The starting design is an antibody Fv set against RidA, an enamine deaminase from Pseudomonadota.

Target sequence: MKHILPAGWARPKGYSNGIIAKGEVFFIAGVVGWNNDEVFESDNLVDQFRQALLNIRAILEAGNAGPEHITRMTWYVTEMDGYRTQLPEFGAIYKEIIGKNFPVMACVGVTALVERQAKIEIEVTAVL

Starting design: VH: QVQLQESGPGLVKPSQTLSLTCSFSGFSLSRSSIGIGWIRQPSGKGLEWLAYILYDDDKYYNPSLKSRLTISKDTSKNQVSLKITSVTAADTAVYFCARIQNFSFSYWGQGTLVTVSS VL: DIQMTQSTSSLSASVGDRVTITCRASQRAYWVVAWYQQKPGKAVKLLIYYAKTLHSGVPSRFSGSGSGTDYTLTISSLQQEDFATYFCQQFSRFRYTFGQGTKLEIK

This is the structural model for those sequences.
Amino acid sequence: MKHILPAGWARPKGYSNGIIAKGEVFFIAGVVGWNNDEVFESDNLVDQFRQALLNIRAILEAGNAGPEHITRMTWYVTEMDGYRTQLPEFGAIYKEIIGKNFPVMACVGVTALVERQAKIEIEVTAVL
Amino acid sequence: QVQLQESGPGLVKPSQTLSLTCSFSGFSLSRSSIGIGWIRQPSGKGLEWLAYILYDDDKYYNPSLKSRLTISKDTSKNQVSLKITSVTAADTAVYFCARIQNFSFSYWGQGTLVTVSS
Amino acid sequence: DIQMTQSTSSLSASVGDRVTITCRASQRAYWVVAWYQQKPGKAVKLLIYYAKTLHSGVPSRFSGSGSGTDYTLTISSLQQEDFATYFCQQFSRFRYTFGQGTKLEIK
């Protein structure tokens, strides 16, 4: 895949402005932070974020893909101030589970998610 | 067939540097989530993770030994090396290398015994 | 750091028995738990990863379960070749931690 930065623009931190990719497109549904029995073990945003990323890793691996194939992520959060006030912790967890892979990203606040206990839902598209 | 083989000196004197090499085949360190880890087992004891290295050259060390450990890779030779400085008798163990996949050690070498003795 | 505790160091059983080996994490492990089999003179084998996913080539009599801090390995009908030492392992905060091991012996 090719990471696109317009000439003269500042280098983005922790994401890419654009990606051109060629190959098989792997669409991953919105993933929440429950365990592999679909039980939420925590109501904490950061704990659910860790679990959601681990679930995404498992889905990628089941499709014979890795975190290096991720082109796009969209994060839907119900508690945006929880995210803003804990950025270093989110960054550390991201590096631990996804590594040095910086897809195009959006993070947006929403009033609710379909799963009542969910604090975050993450949508991923990968290209192999 | 995925295979890993450790090689090392067998015997090392105290205060010297222990050098280990993991040679592997049947895969390469060319995919981001794949890596090589080192684990040791003193006689009659449990397993202790030492270090790992990933495709993107990210390196992580067991904090209890971090100042003494250096891990590196040579992807052209399918080799990963571990060095342990200032060895003592407590470093006597069987040393394993293993492929990292899915946050686990999917395939292991047979291990190589290293004895630290005067 | 997460500590992994296998409180039982040795377990005796007979061929055909159902055997359960337990592992407790000091903090939530997020189902990132693996199980290994070690026999003298043999390479260590991965049995289970992600708490309950069988590794390729592992017999279906092996299964894993658990959540939170408590994880188990179950052998549904013990075979002669299953007498070995079993280790659990977790990954968190860039680190791998193993349990102390449980030796499964012939009764």

All structures and outcomes here are computed predictions, plausible but not checked by measurement. Binder residues are labelled heavy or light, and the rest belong to the target. Numbering runs sequentially along each chain, with no antibody scheme applied.

The Fv sits across a mostly helical surface and its adjoining loops. Heavy F103 lies against target L54, R57 and I97, while light Y30, W31 and V32 also gather around target L54. Light F91 and F94 rest on target E96. Charged pairs surround these contacts: heavy R31 with target E68, heavy D58 with target K100, light R28 with target E41 and D47, and light K52 with target D37.

Each mutant is built from, and compared with, the best design so far, called the template.

## Mutant 1: heavy F103E

Taken on its own, heavy F103E appears to strongly disfavor binding in the prediction. In the template, this CDR-H3 phenylalanine packs against target L54, R57 and I97. With glutamate, the complex cannot be placed reliably, so there are no new contacts to read. The likely problem is that a carboxylate is costly to bury against leucine and isoleucine, even with an arginine nearby. The starting design remains the template.

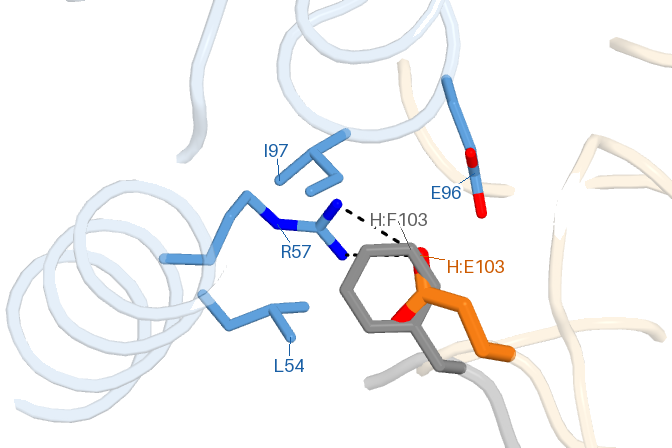
Heavy F103E, with the old side chain in gray, the new one in orange, and target L54, R57, E96 and I97 in blue. In every panel, a dashed line is a polar contact in that particular model; only those that persist from model to model count as bonds in the text.

## Mutant 2: heavy S33D and N102G, light Y30D and F91I

Once heavy S33D, heavy N102G, light Y30D and light F91I are made, the binder is expected to grip the target far more loosely than the template does. Before the edits, heavy S33 touches target P67, heavy N102 touches target E61, and light F91 rests on target E96. Light Y30 hydrogen-bonds to target D47 and lies along R50, Q51 and L54.

The mutant has no dependable pose. It removes aromatic surface and adds aspartates near an already acidic stretch of the target. Either could hurt, but the blame cannot be assigned to any one edit. None is kept.

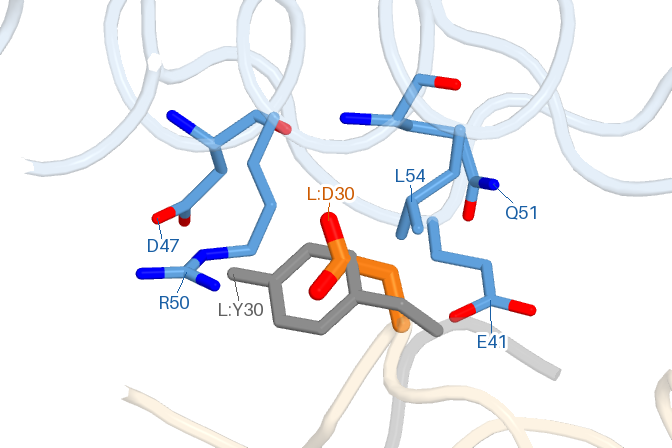
Light Y30D, with the mutant laid onto the template's pose, beside target E41, D47, R50, Q51 and L54.

## Mutant 3: light K52R

Predicted binding to the target under light K52R is improved. The CDR-L2 lysine rests on target N36 and forms a salt bridge with D37. Arginine keeps these contacts and adds a hydrogen bond to N36, probably because its broad guanidinium group can serve neighboring acceptors at once.

Farther away, heavy S33 gains a hydrogen bond to target E68, heavy N102 gains one to target E61, and heavy D58 pairs with target K95. Light Y30 loses its packing on target D47, and light Y50 its backbone hydrogen bond to target N36. This mutant becomes the template.

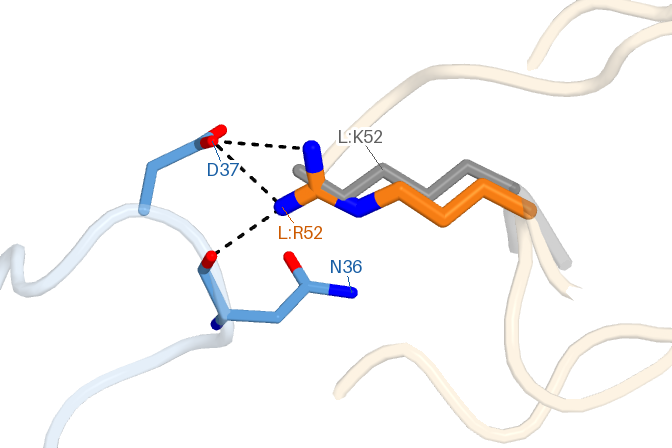
Light K52R beside target N36 and D37.

## Mutant 4: heavy N102S

Of the two, the template and the heavy N102S mutant, the better predicted binder is the template, by a wide margin. The CDR-H3 asparagine lies against target E61 and hydrogen-bonds to it. With serine, no trustworthy arrangement of the complex emerges. A short hydroxyl side chain may fit poorly here or alter the loop next to heavy F103, but the contacts do not settle the cause. The edit is dropped.

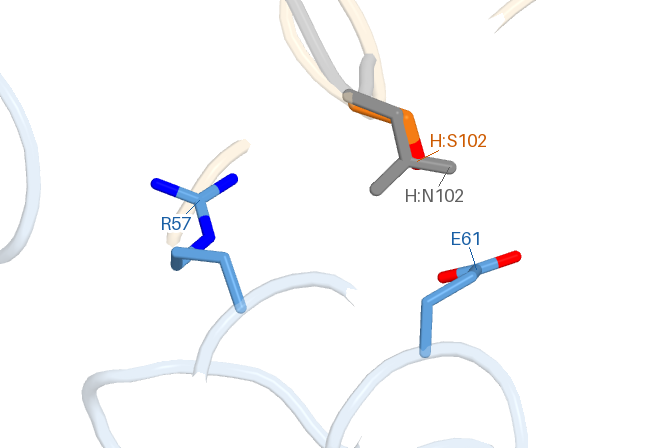
Heavy N102S, with the mutant laid onto the template's pose, near target R57 and E61.

## Mutant 5: light R28S

Our model estimates that light R28S diminishes binding. The CDR-L1 arginine packs against target E41 and forms salt bridges with E41 and D47, whereas serine offers only a hydrogen bond to E41.

New contacts appear between heavy D56 and target K100, light G66 and target N36, and light S67 and target N35. Others go, including the hydrogen bond from heavy S33 to target E68. The gains apparently fail to replace a long, positive side chain at this acidic patch, and the template keeps its arginine.

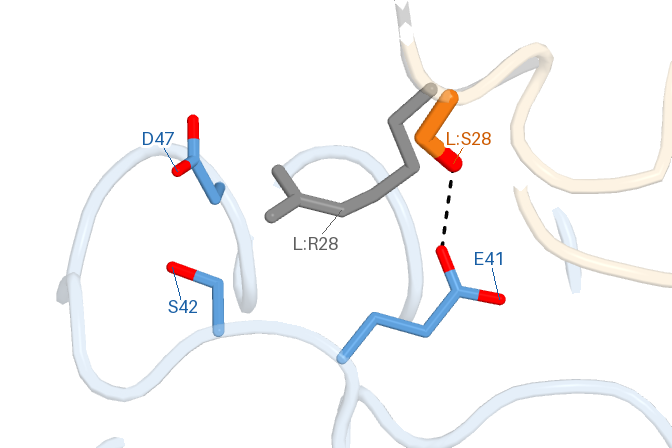
Light R28S with target E41, S42 and D47.

## Mutant 6: light Y30L

Taken on its own, light Y30L is predicted to disfavor binding severely. The CDR-L1 tyrosine hydrogen-bonds to target D47, packs along R50, Q51 and L54, and bonds to Q51 through its backbone. Leucine only grazes these residues and E41, and light R52 loses its hydrogen bond to target N36. Hydrophobicity alone seems insufficient at a site that suits a flat ring with a polar tip. The template is unchanged.

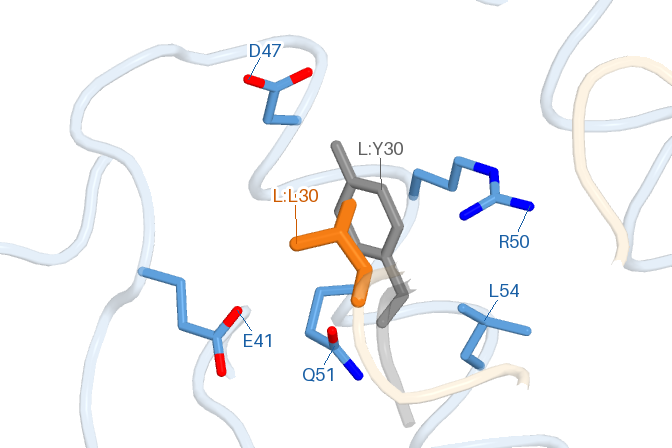
Light Y30L among target E41, D47, R50, Q51 and L54.

## Mutant 7: light R93D

Once light R93D is made, the binder is predicted to hold the target more loosely than the template does. This CDR-L3 arginine sits near target R50, a like charge, while its backbone hydrogen-bonds to target E96. Aspartate keeps the backbone bond and removes the repulsion, but forms no salt bridge with R50.

The contacts do not explain the loss, though a negative charge in the vicinity of target E96 may carry its own cost. The arginine stays.

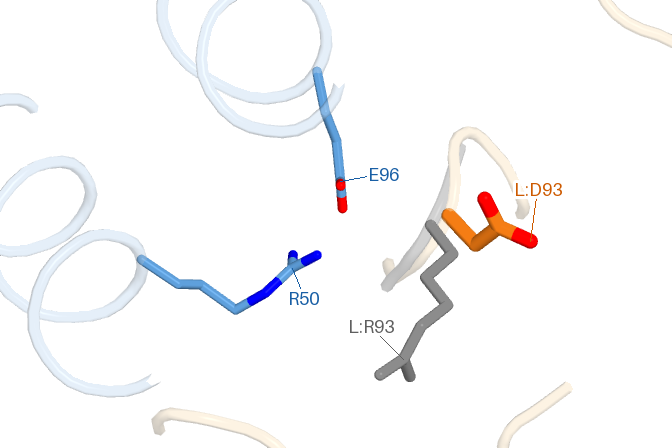
Light R93D near target R50 and E96.

## Mutant 8: light F94K

Modelled binding under light F94K is greatly impaired. The CDR-L3 phenylalanine rests on target K95 and E96, and the lysine mutant yields no reliable pose. Charged side chains have hydrocarbon stems that a ring can cover. Lysine probably sacrifices that packing while bringing a positive charge close to target K95. The edit is not carried forward.

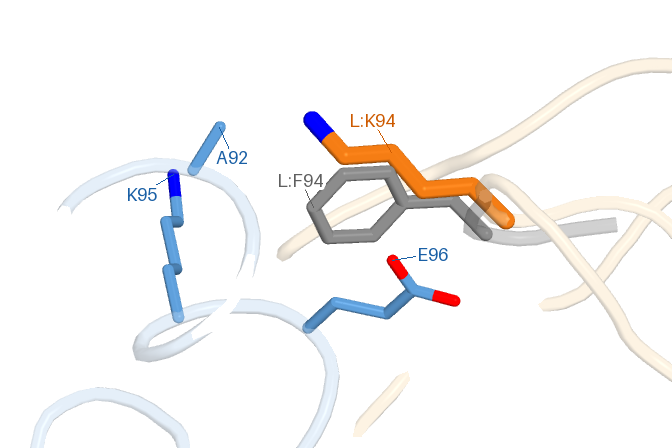
Light F94K beside target A92, K95 and E96.

## Mutant 9: heavy F103Y

Between the template and the heavy F103Y mutant, the template is computed to be much the better binder. Tyrosine still packs against target L54 and R57 and adds a hydrogen bond to R57, but it loses phenylalanine's contact with I97. In CDR-H1, heavy S32 loses its hydrogen bond to target N101, and heavy S33 loses its packing on target P67 and a hydrogen bond to E68.

Accommodating the hydroxyl plausibly shifts the ring, and the heavy chain with it. The template keeps phenylalanine.

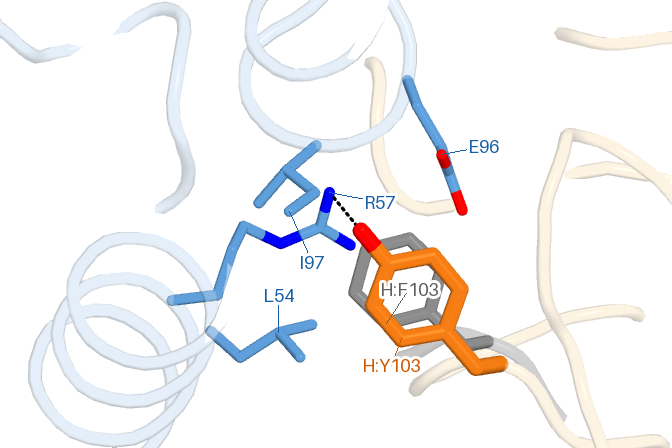
Heavy F103Y with target L54, R57, E96 and I97.

## Mutant 10: heavy Y60R, light Y50G, S92I and R93S

Our model estimates that heavy Y60R with light Y50G, S92I and R93S sharply diminishes binding. In the template, heavy Y60 only brushes target K95, and light S92 only brushes target R50 and E96. Light Y50 packs against target A58, and the backbone of light R93 bonds to target E96.

The mutant cannot be positioned with confidence. Losing the ring over target A58 and placing arginine near target K95 are both possible causes, but the edits are not separated here. All are discarded.

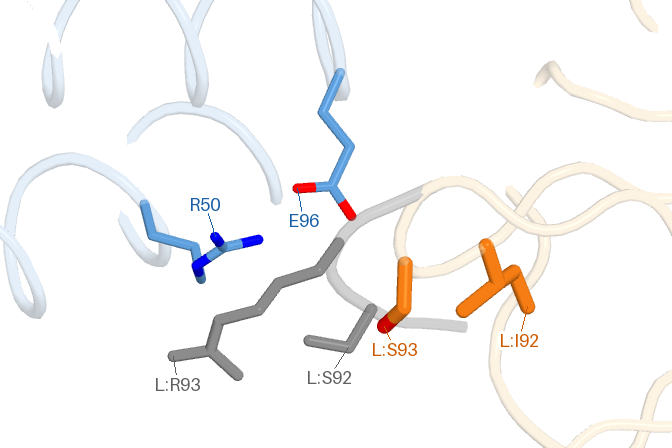
Light R93S and S92I near target R50 and E96.

## Mutant 11: heavy Y55A

Taken on its own, heavy Y55A appears to favor binding in the prediction. Neither tyrosine nor alanine at this CDR-H2 position makes a persistent contact with the target, so the contacts offer no explanation. Removing the bulky ring might let the loop carrying heavy D58 settle more comfortably, though that is conjecture. This mutant becomes the template, with light K52R retained.

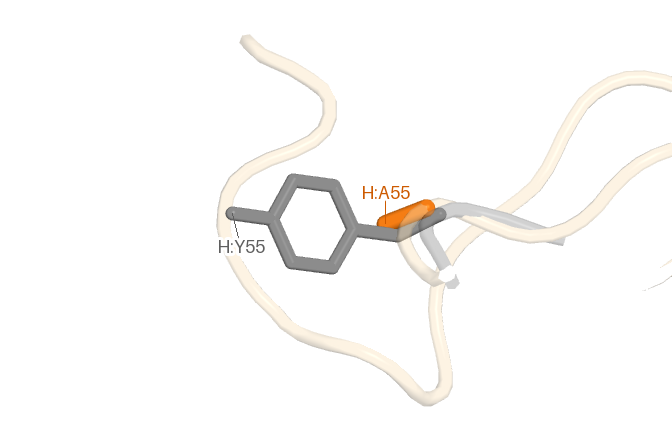
Heavy Y55A, with no target residue close enough to be drawn.

## Mutant 12: heavy S30T and N102A, light W31Q and S92G

Once heavy S30T, heavy N102A, light W31Q and light S92G are made, the binder is expected to grip the target more tightly than the template does. Light W31, in CDR-L1, spreads over target N35, N36, L54, N55 and A58 and hydrogen-bonds to N55. Glutamine keeps the packing on N35 and N36 and bonds instead to E41 and Q51, which may suit this polar area.

Heavy A102 still touches target E61, without asparagine's hydrogen bond. That bond is therefore dispensable in this setting, and its loss alone may not explain heavy N102S. Heavy position 30 has no stable target contact before or after, and light position 92 continues to graze target E96. Elsewhere, heavy R31 gains packing on target H69 and light Y50 on target E61, while light Y49 loses a hydrogen bond to target E61.

No single edit can take the credit, and all four enter the template together.

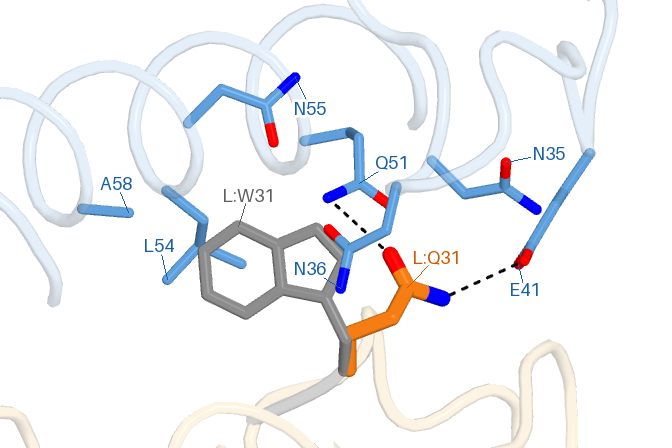
Light W31Q among target N35, N36, E41, Q51, L54, N55 and A58.

## Mutant 13: heavy F103W

Computed binding under heavy F103W is impaired. Tryptophan reaches the same target residues as phenylalanine, L54, R57 and I97, but heavy S33 loses its backbone hydrogen bond to target E68. The larger ring may nudge the heavy chain outward. Together with the glutamate and tyrosine mutants, this suggests a site fitted to a nonpolar ring of phenylalanine's size. The template stands.

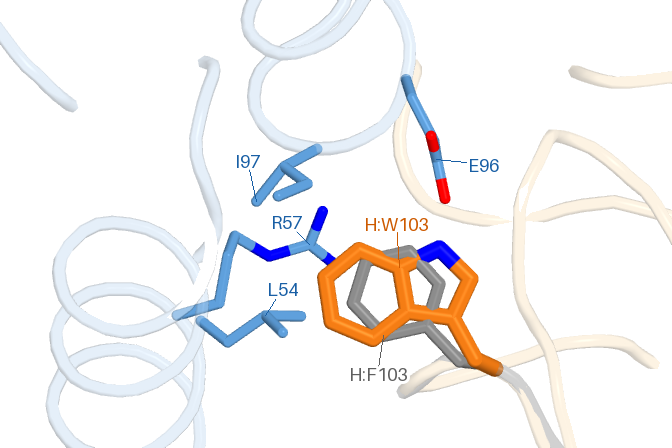
Heavy F103W against target L54, R57, E96 and I97.

## Mutant 14: heavy D58Y

Of the template and the heavy D58Y mutant, the better predicted binder is the template. The CDR-H2 aspartate forms salt bridges with target K95 and K100. Tyrosine lies against these lysines and hydrogen-bonds to K95, but offers them no countercharge.

Light Q31 also loses its hydrogen bonds to target E41 and Q51, and heavy S32 its bond to target N101. New bonds involving backbone atoms link light Y30 to target Q51 and light Q31 to target N36. Charge pairing seems worth more here than added packing, and the aspartate stays.

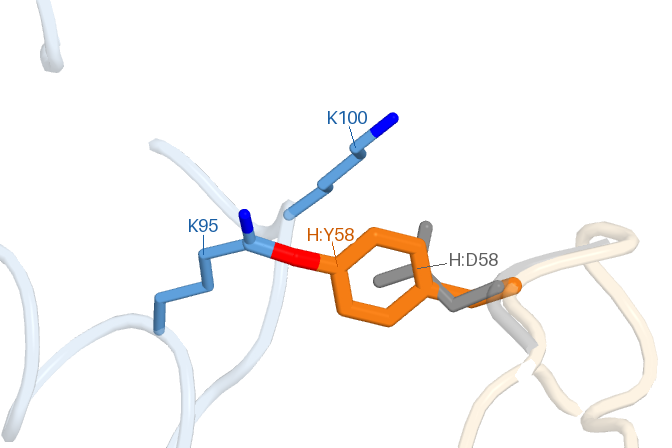
Heavy D58Y beside target K95 and K100.

## Mutant 15: light G92D

Our model estimates that light G92D leaves binding about the same. The CDR-L3 glycine makes only glancing contact with target E96. Aspartate forms a salt bridge with target R50, and light R93 no longer sits close to that arginine. However, the new carboxylate lies near target E96, so attraction and repulsion plausibly cancel. The template keeps glycine.

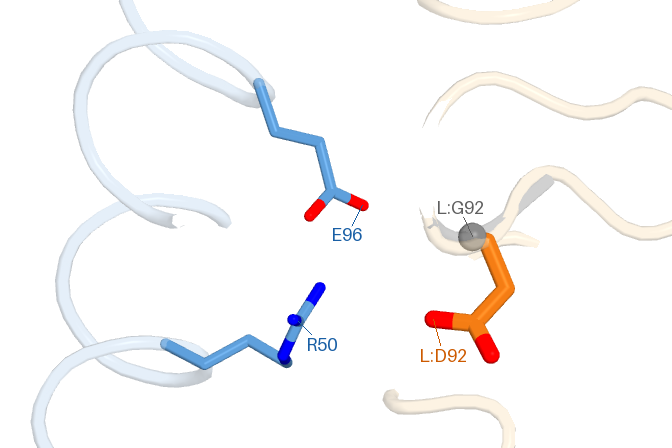
Light G92D with target R50 and E96.

## The final design and what the target wants

The best design overall is mutant 12, which is predicted to bind far better than the start. It carries heavy S30T, Y55A and N102A, and light W31Q, K52R and S92G.

Final design: VH: QVQLQESGPGLVKPSQTLSLTCSFSGFSLTRSSIGIGWIRQPSGKGLEWLAYILADDDKYYNPSLKSRLTISKDTSKNQVSLKITSVTAADTAVYFCARIQAFSFSYWGQGTLVTVSS VL: DIQMTQSTSSLSASVGDRVTITCRASQRAYQVVAWYQQKPGKAVKLLIYYARTLHSGVPSRFSGSGSGTDYTLTISSLQQEDFATYFCQQFGRFRYTFGQGTKLEIK

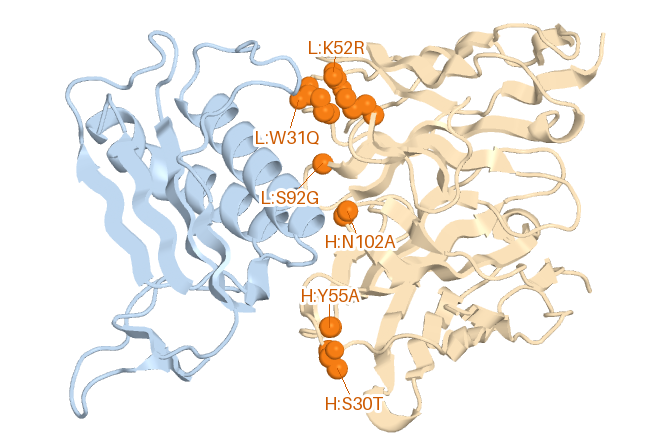
The whole final complex, with the target in pale blue, the binder in pale orange, and side chains that differ from the start as orange spheres.

The predictions favor closely fitted aromatic rings on the target's helices: phenylalanine at heavy 103 against target L54, R57 and I97, tyrosine at light 30 reaching target D47, and phenylalanine at light 94 over target K95 and E96. Around these they favor complementary charges, with arginines at light 28 and 52 facing target E41, D47 and D37, and aspartate at heavy 58 facing target K95 and K100. Alanine is preferred to tyrosine at heavy 55. Glutamine at light 31 and alanine at heavy 102 have support only as part of a combined change.

The predictions argue against replacing the key rings with charged side chains, putting leucine at light 30 or serine at heavy 102, enlarging heavy F103 even by a hydroxyl, or trading salt bridges for neutral contacts. Near the opposite charges of target R50 and E96, they give no reason to add an acid: aspartate is neutral at light 92 and unfavorable at light 93.